The target is a DUF4926 domain-containing protein from Methylobacterium.

Target sequence: MSYDLVRQTHPGAPAVVGARVRHTPTGRLGRVAPAVPGLGALLRVRFEGEVLPCRVDPDSLVFETAALVTLPERRP

Starting binder sequence: HNFKHLSLDDKSRIIDGIVAIVLKQAGDKGLSEKDYVRVEKTVLKELKKGKGAKDILKALKKILPPEIAKKIEKDLKEFMKEMEKYLDQQ

Predicted structure:
């Protein structure tokens, strides 16, 4: 099971299991949890301090992976 | 039972592993998101009591279609045995 629909609707979001995220409205940190059928365009996020993931709108998340960070190649 | 003092992360690992086993046997159309949330909550409840594979399977048999519950039994027992090894190496 994957997040194909989330990638279609939010192409800048690297919706990958284990991706680190921050929930903008609350400031809470979490990680993208495995998908299950029937999510539509939502993600499952496991927030720090919680065992169970919850459904989250990708628009409420900031991803700390490649979509938000571009590092220039360094030359000595 | 080896599962009496699980960390939050270990509970999450067990829950995610069991969900993956159920998804493998149920397929994309066999269960709804609500069913998977119910599975997760059921497993968490058993883990909070310090229960292992036998009691988790018993609890899941009450909420899953019988054909799915039957299909997951072997994989669930094997997964929990591997989790015991992992936890003993911590």
């Amino acid at each position: 099971m994957s997040y194909d629909l989330v990638r279609q609707t939010h192409p800048g979001a690297p919706a990958v299991v284990g991706a680190r995220v921050r929930h903008t409205p609350t400031g809470r940190l979490g990680r993208v949890a495995p998908a299950v059928p029937g999510l539509g365009a939502l993600l499952r996020v496991r927030f720090e301090g919680e065992v169970l993931p919850c459904r989250v709108d990708p628009d409420s998340l900031v991803f700390e992976t490649a979509a938000l960070v571009t590092l220039p190649e360094r030359r000595p | 039972h080896n599962f009496k003092h699980l960390s939050l992360d270990d509970k999450s690992r067990i829950i995610d592993g069991i969900v993956a086993i159920v998804l493998k046997q149920a397929g994309d159309k066999g269960l709804s998101e609500k069913d998977y949330v119910r599975v997760e909550k059921t497993v968490l409840k058993e883990l909070k009591k310090g229960k292992g594979a036998k009691d988790i399977l018993k609890a899941l048999k009450k909420i899953l279609p019988p054909e799915i519950a039957k299909k997951i039994e072997k994989d669930l027992k094997e997964f929990m045995k591997e989790m015991e090894k992992y936890l003993d190496q911590q």

All structures and changes in binding described here were predicted by computer, not measured in the lab.

## Variant 1

K11I + I15T + L44M scored far below the starting binder, which therefore remained the working design, the best so far. In that design, K11 in the first helix lay against target V51, I15 grazed target V51 and L52, and L44 in the second helix rested on both. The variant could not be placed reliably on the target. All three swaps faced the same hydrophobic loop, but their effects could not be separated.

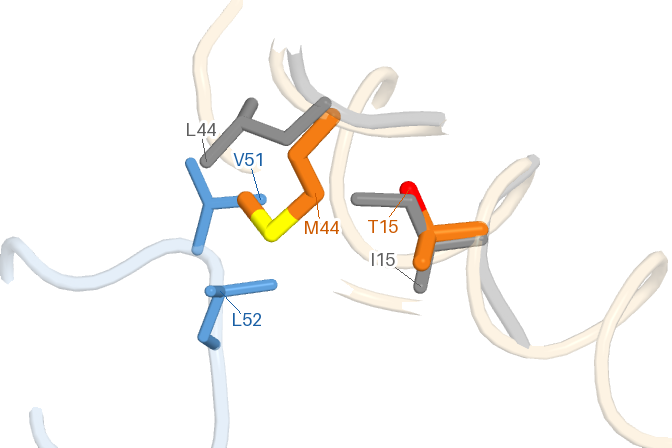
L44M and I15T near target V51 and L52, with the variant laid onto the earlier design's pose; old side chains are gray, new ones orange and target residues blue. In every panel, a dashed line is a polar contact in that particular model; the text counts only contacts that most of the models share.

## Variant 2

L23V + K41Y + L44F also scored far below the working design. In the first helix, the shorter V23 met target M1 where leucine had met target P37. In the second, Y41 only brushed the target, much as lysine had, and F44 kept target V51 but lost L52.

Elsewhere, binder L8 and K11 left target V51, and binder S12 lost its hydrogen bond to target R46. Binder D9 gained a salt bridge with target R31, but binder R13 also approached that like charge. The cost probably reflected this wider rearrangement.

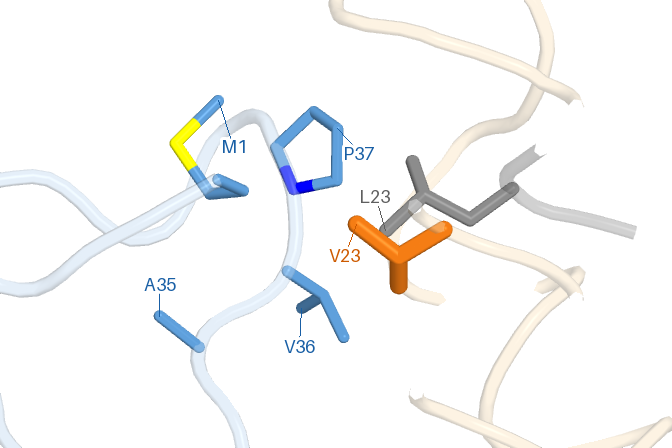
L23V with target M1, A35, V36 and P37.

## Variant 3

S12F alone scored far below the working design. S12, in the first helix, had sat against target R46 and made hydrogen bonds to it and to the backbone of target V51. With phenylalanine, the model found no dependable binding arrangement. The ring cannot replace those bonds and was probably too bulky for a spot that suited a small polar side chain.

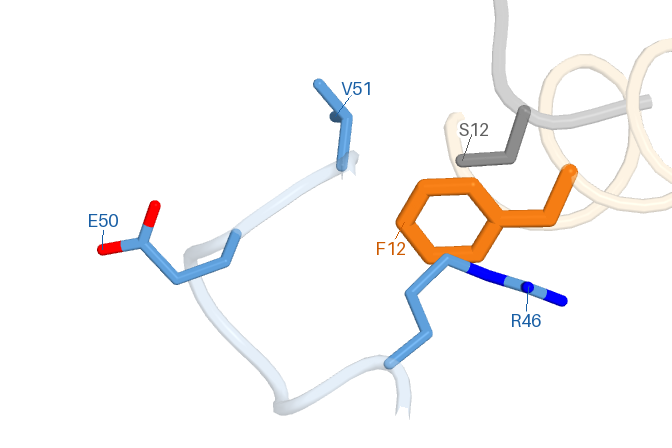
S12F with target R46, E50 and V51.

## Variant 4

With S12A + D28V + E40W, the binder again scored far below the working design, and its position on the target was uncertain. Alanine removed the hydroxyl of S12. Valine replaced D28, a loop residue touching target M1. Tryptophan replaced E40, in the second helix, which had formed a salt bridge with target R44 and leaned on target P53. Losing two polar anchors together was a plausible cause, though no swap was isolated.

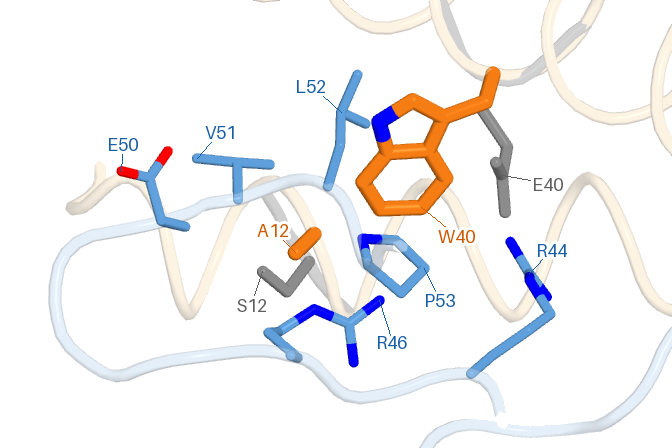
E40W and S12A, with the variant laid onto the earlier design's pose, near target R44, R46, E50, V51, L52 and P53.

## Variant 5

S32F scored below the working design. Serine and phenylalanine at this binder loop position both merely skimmed target P37, so the larger side chain added no useful packing. Meanwhile, binder D28 lost touch with target M1, suggesting that the swap disturbed how the loop sat.

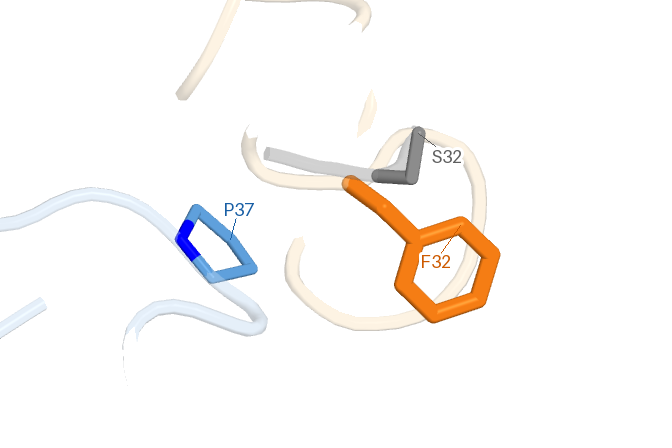
S32F beside target P37.

## Variant 6

S12E + L31V + L44E produced a score far below the working design's. E12 still touched target R46, but it lost both of serine's hydrogen bonds and formed no salt bridge. E44 stayed against target V51 and L52, putting a charge on a nonpolar surface. In the binder loop, V31 had only the faint contact with target P37 that leucine had, while D28 moved from target M1 to P37. Either glutamate could have been costly.

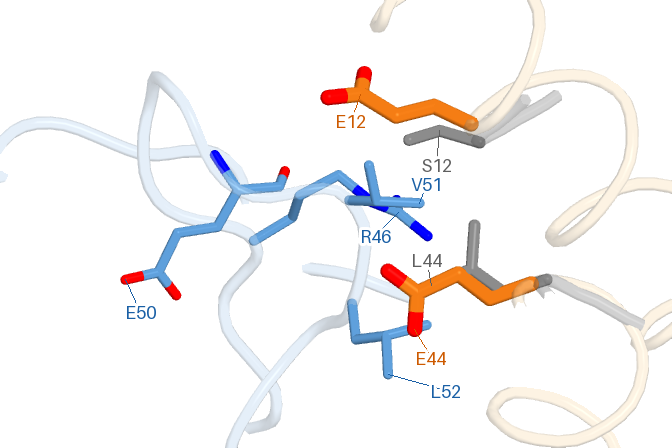
S12E and L44E with target R46, E50, V51 and L52.

## Variant 7

The conservative swap E40D scored far below the working design. Glutamate had reached target R44 and P53, whereas the aspartate variant had no trustworthy placement. Aspartate keeps the charge but is one methylene shorter and less favorable in a helix. This suggested that position 40 needed reach as well as charge.

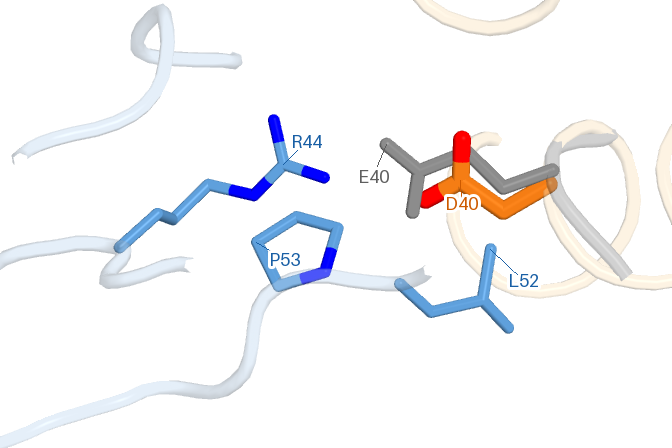
E40D, with the variant laid onto the earlier design's pose, near target R44, L52 and P53.

## Variant 8

K11L scored about level with the working design and was not kept. Leucine lay against target V51 just as lysine had. The contact probably used the hydrocarbon part of lysine, which leucine could replace, and the positive charge appeared dispensable.

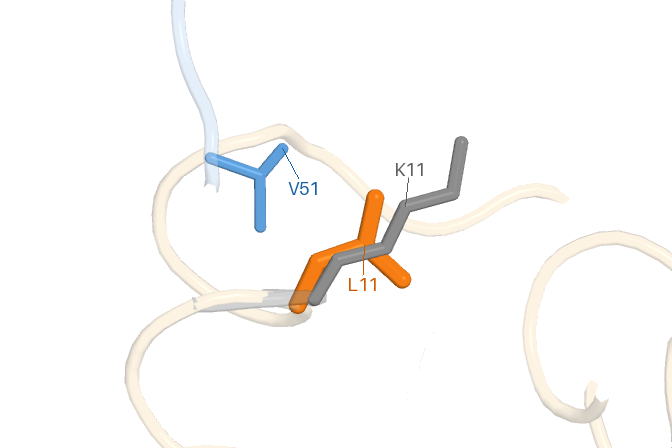
K11L beside target V51.

## Variant 9

S12E + K41E + L44K scored far below the working design. Once more, E12 touched target R46 without serine's hydrogen bonds. Reversing the charge at binder position 41 left its slight contact with target L52 unchanged, and K44 took leucine's place against target V51 and L52. Both charges at position 44 had now fared poorly, as expected beside a hydrophobic patch, but each came with S12E, which could itself have explained the losses.

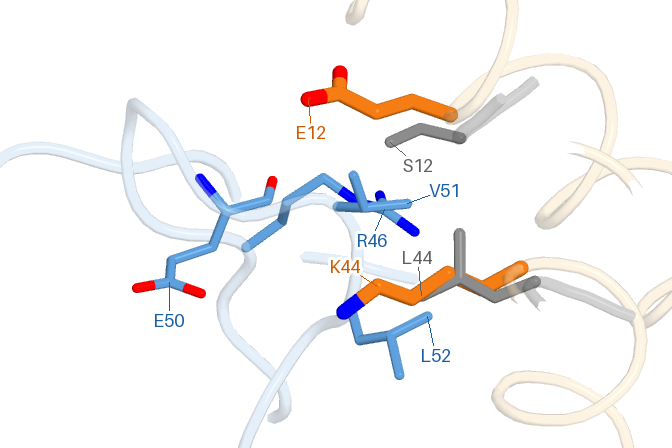
S12E and L44K with target R46, E50, V51 and L52.

## Variant 10

K11Y + D28T + L44W scored above the working design and replaced it, so all three swaps were carried forward. Each residue kept its partners: Y11 met target V51, T28 met target M1, and W44 met target V51 and L52. The two rings may have covered the hydrophobic loop more fully. However, the contacts alone did not explain the gain, and no single swap could be credited.

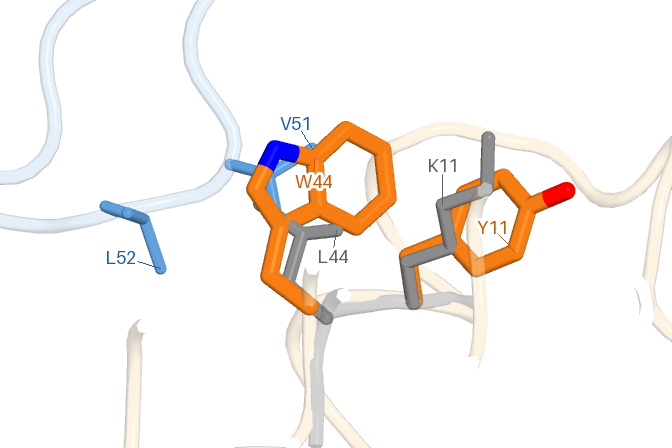
L44W and K11Y with target V51 and L52.

## Variant 11

Adding L8Y gave a score above the new working design's, and this swap was kept too. Leucine, in the first helix, had touched target G49 and V51. Tyrosine instead nestled among target R31, R46, F47 and E48 and made hydrogen bonds to the backbones of R31 and R46. A broad ring with a hydroxyl at its tip seemed well suited to a site offering both packing surface and backbone partners.

Nearby contacts changed with it. Binder D9 gained a salt bridge with target R31, binder D16 reached target A33, and binder Y11 exchanged its contact with target V51 for a hydrogen bond to the backbone of target E50. Binder S12 lost its hydrogen bond and close contact with target R46, a loss the new interactions apparently outweighed.

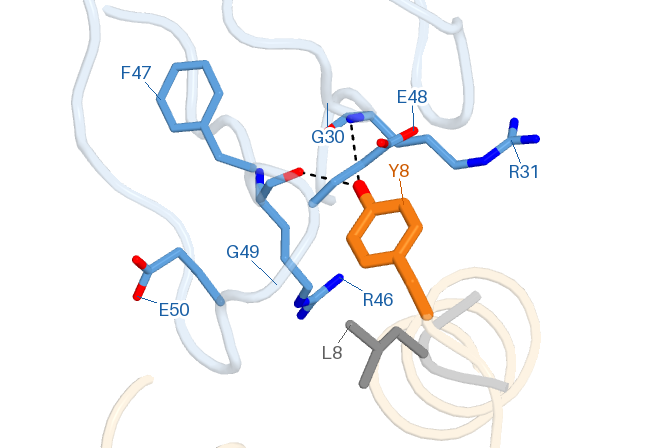
L8Y, with the old binder laid onto the new pose, among target G30, R31, R46, F47, E48, G49 and E50.

## Variant 12

Y11K + L31H + E33K scored far below the working design, which now carried four swaps. Y11 had been bonded to the backbone of target E50, and L31 had grazed target P37. E33, in the second helix, had touched target V36 and formed a salt bridge with target R55. None of the replacements held a consistent contact.

The binder shifted, with its Y8 losing target R31, its Y36 losing target P37, and its R13 nearing the like charge of target R31. Reversing the charge opposite target R55 was a likely contributor, as was removing the tyrosine.

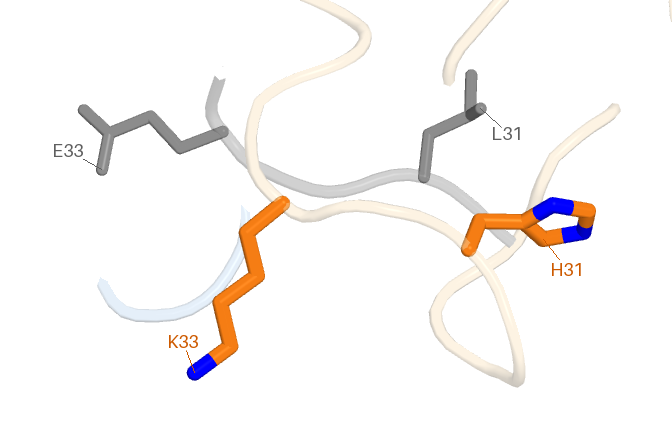
E33K and L31H, with the old binder laid onto the new pose and no target residue close enough to be drawn.

## Variant 13

Y8M scored far below the working design. Methionine settled against target G49, E50 and V51, roughly where the original leucine had been. Both of tyrosine's backbone hydrogen bonds disappeared, along with the bond from binder Y11 to target E50. This supported the inference that position 8 benefited from tyrosine's ring and hydroxyl, which a flexible hydrophobic chain could not supply.

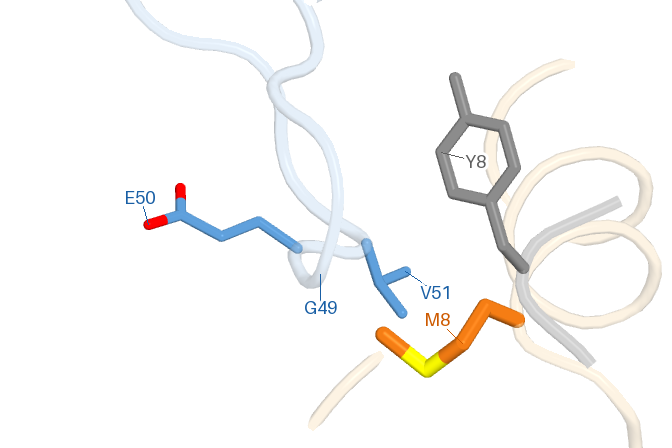
Y8M, with the old binder laid onto the new pose, near target G49, E50 and V51.

## Variant 14

D9N scored about the same as the working design, which stayed unchanged. In the first helix, aspartate's salt bridge with target R31 became a hydrogen bond from asparagine. A neutral polar partner seemed sufficient for this arginine.

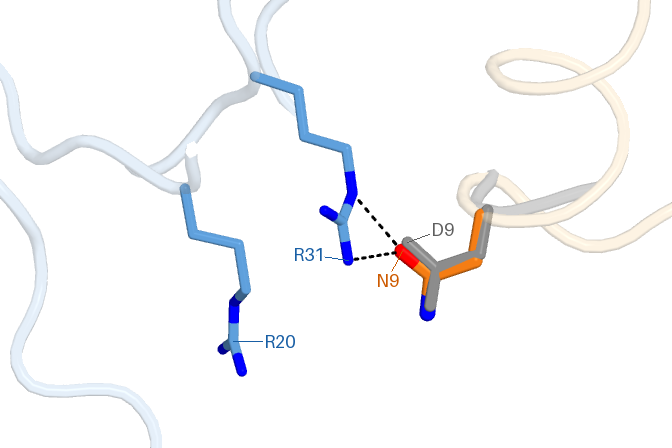
D9N with target R20 and R31.

## Variant 15

The combination S12G + E33K + Y36W scored far below the working design and yielded no credible docking arrangement. S12 by now only brushed target R46, but glycine could have loosened the first helix. E33K again put a positive charge where glutamate had paired with target R55. Y36W enlarged a ring in the second helix that had rested on target V36 and P37. Any of the three could have contributed.

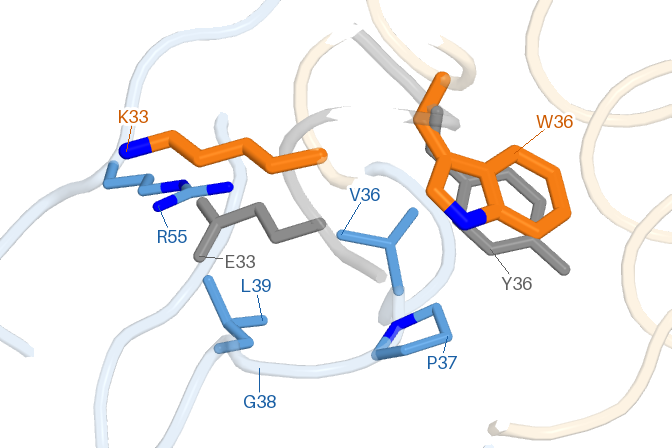
E33K and Y36W with target V36, P37, G38, L39 and R55.

## Variant 16

D9N + V19I + S32P scored below the working design. N9 again made a hydrogen bond to target R31, and I19, in the first helix, touched target P34 as valine had. Neither serine nor proline at position 32 held a lasting target contact. Since D9N alone had made little difference, the other swaps were the likelier cause, though the contacts did not show why.

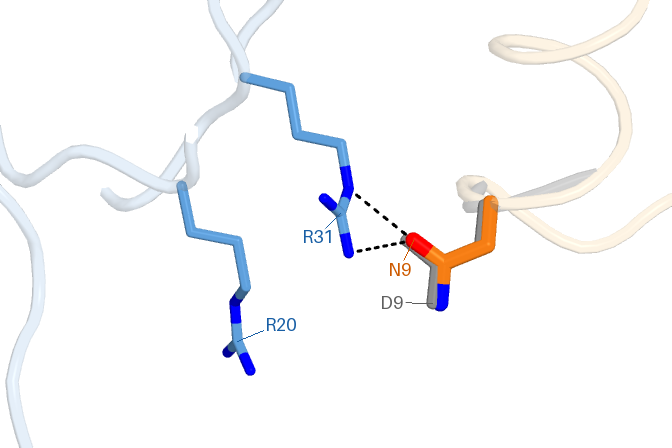
D9N with target R20 and R31.

## Variant 17

Y36R scored far below the working design. Tyrosine had lain against target V36 and P37, and with arginine the model could not settle on a placement. Aromatic rings pack well against proline and valine, so a flexible, charged side chain was probably a poor substitute, especially on a target face rich in arginine.

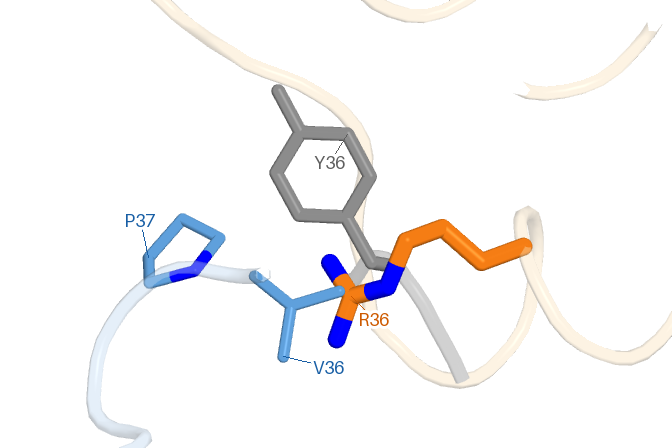
Y36R with target V36 and P37.

## Variant 18

E40M scored far below the working design. Glutamate at this stage formed salt bridges with both target R44 and R46. Methionine kept the contact with target P53 and added L52, but lost both bridges, and binder R13 drew near the like charge of target R31. Aspartate had offered charge without length, and methionine offered length without charge, so this position appeared to need both.

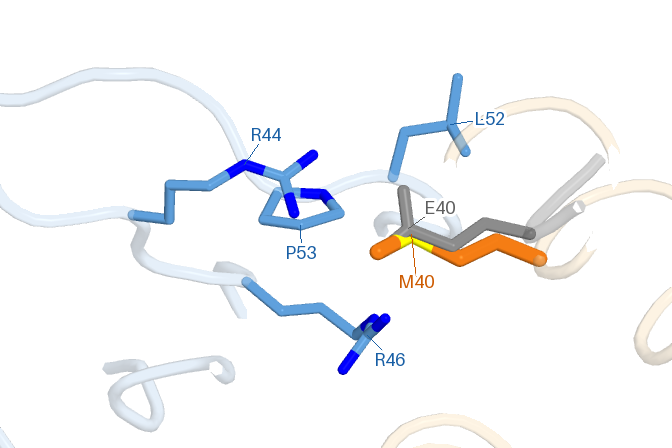
E40M with target R44, R46, L52 and P53.

## What the predictions favored

The best design came from variant 11 and carried L8Y + K11Y + D28T + L44W. It scored above the starting binder and had a confidently predicted interface.

Final binder sequence: HNFKHLSYDDYSRIIDGIVAIVLKQAGTKGLSEKDYVRVEKTVWKELKKGKGAKDILKALKKILPPEIAKKIEKDLKEFMKEMEKYLDQQ

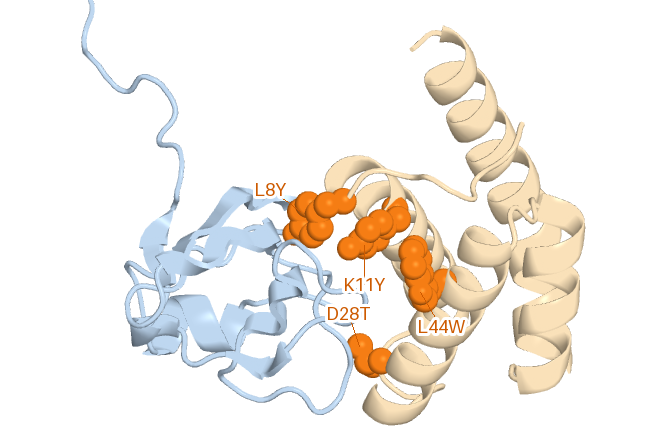
The whole final complex, with the target pale blue, the binder pale orange and the side chains that differ from the start as orange spheres.

The predictions favored a binder that paired acids with the target's arginines and laid aromatic rings beside its loops. Single swaps gave the firmest evidence, supporting tyrosine at binder position 8 for the backbones of target R31 and R46, tyrosine at 36 for target V36 and P37, and glutamate at 40 for target R44 and R46.

Binder position 9 accepted aspartate or asparagine opposite target R31. The final model also paired binder E33 with target R55 and binder D16 with target R46, though neither was tested alone. Binder Y11, against target E50, and W44, against target V51, were favored only as part of a group with T28.

The predictions argued against bulk at binder position 12, phenylalanine at 32, methionine at 8, arginine at 36, and a shorter or uncharged side chain at 40. Less directly, they favored avoiding a positive charge at 33 and either charge at 44.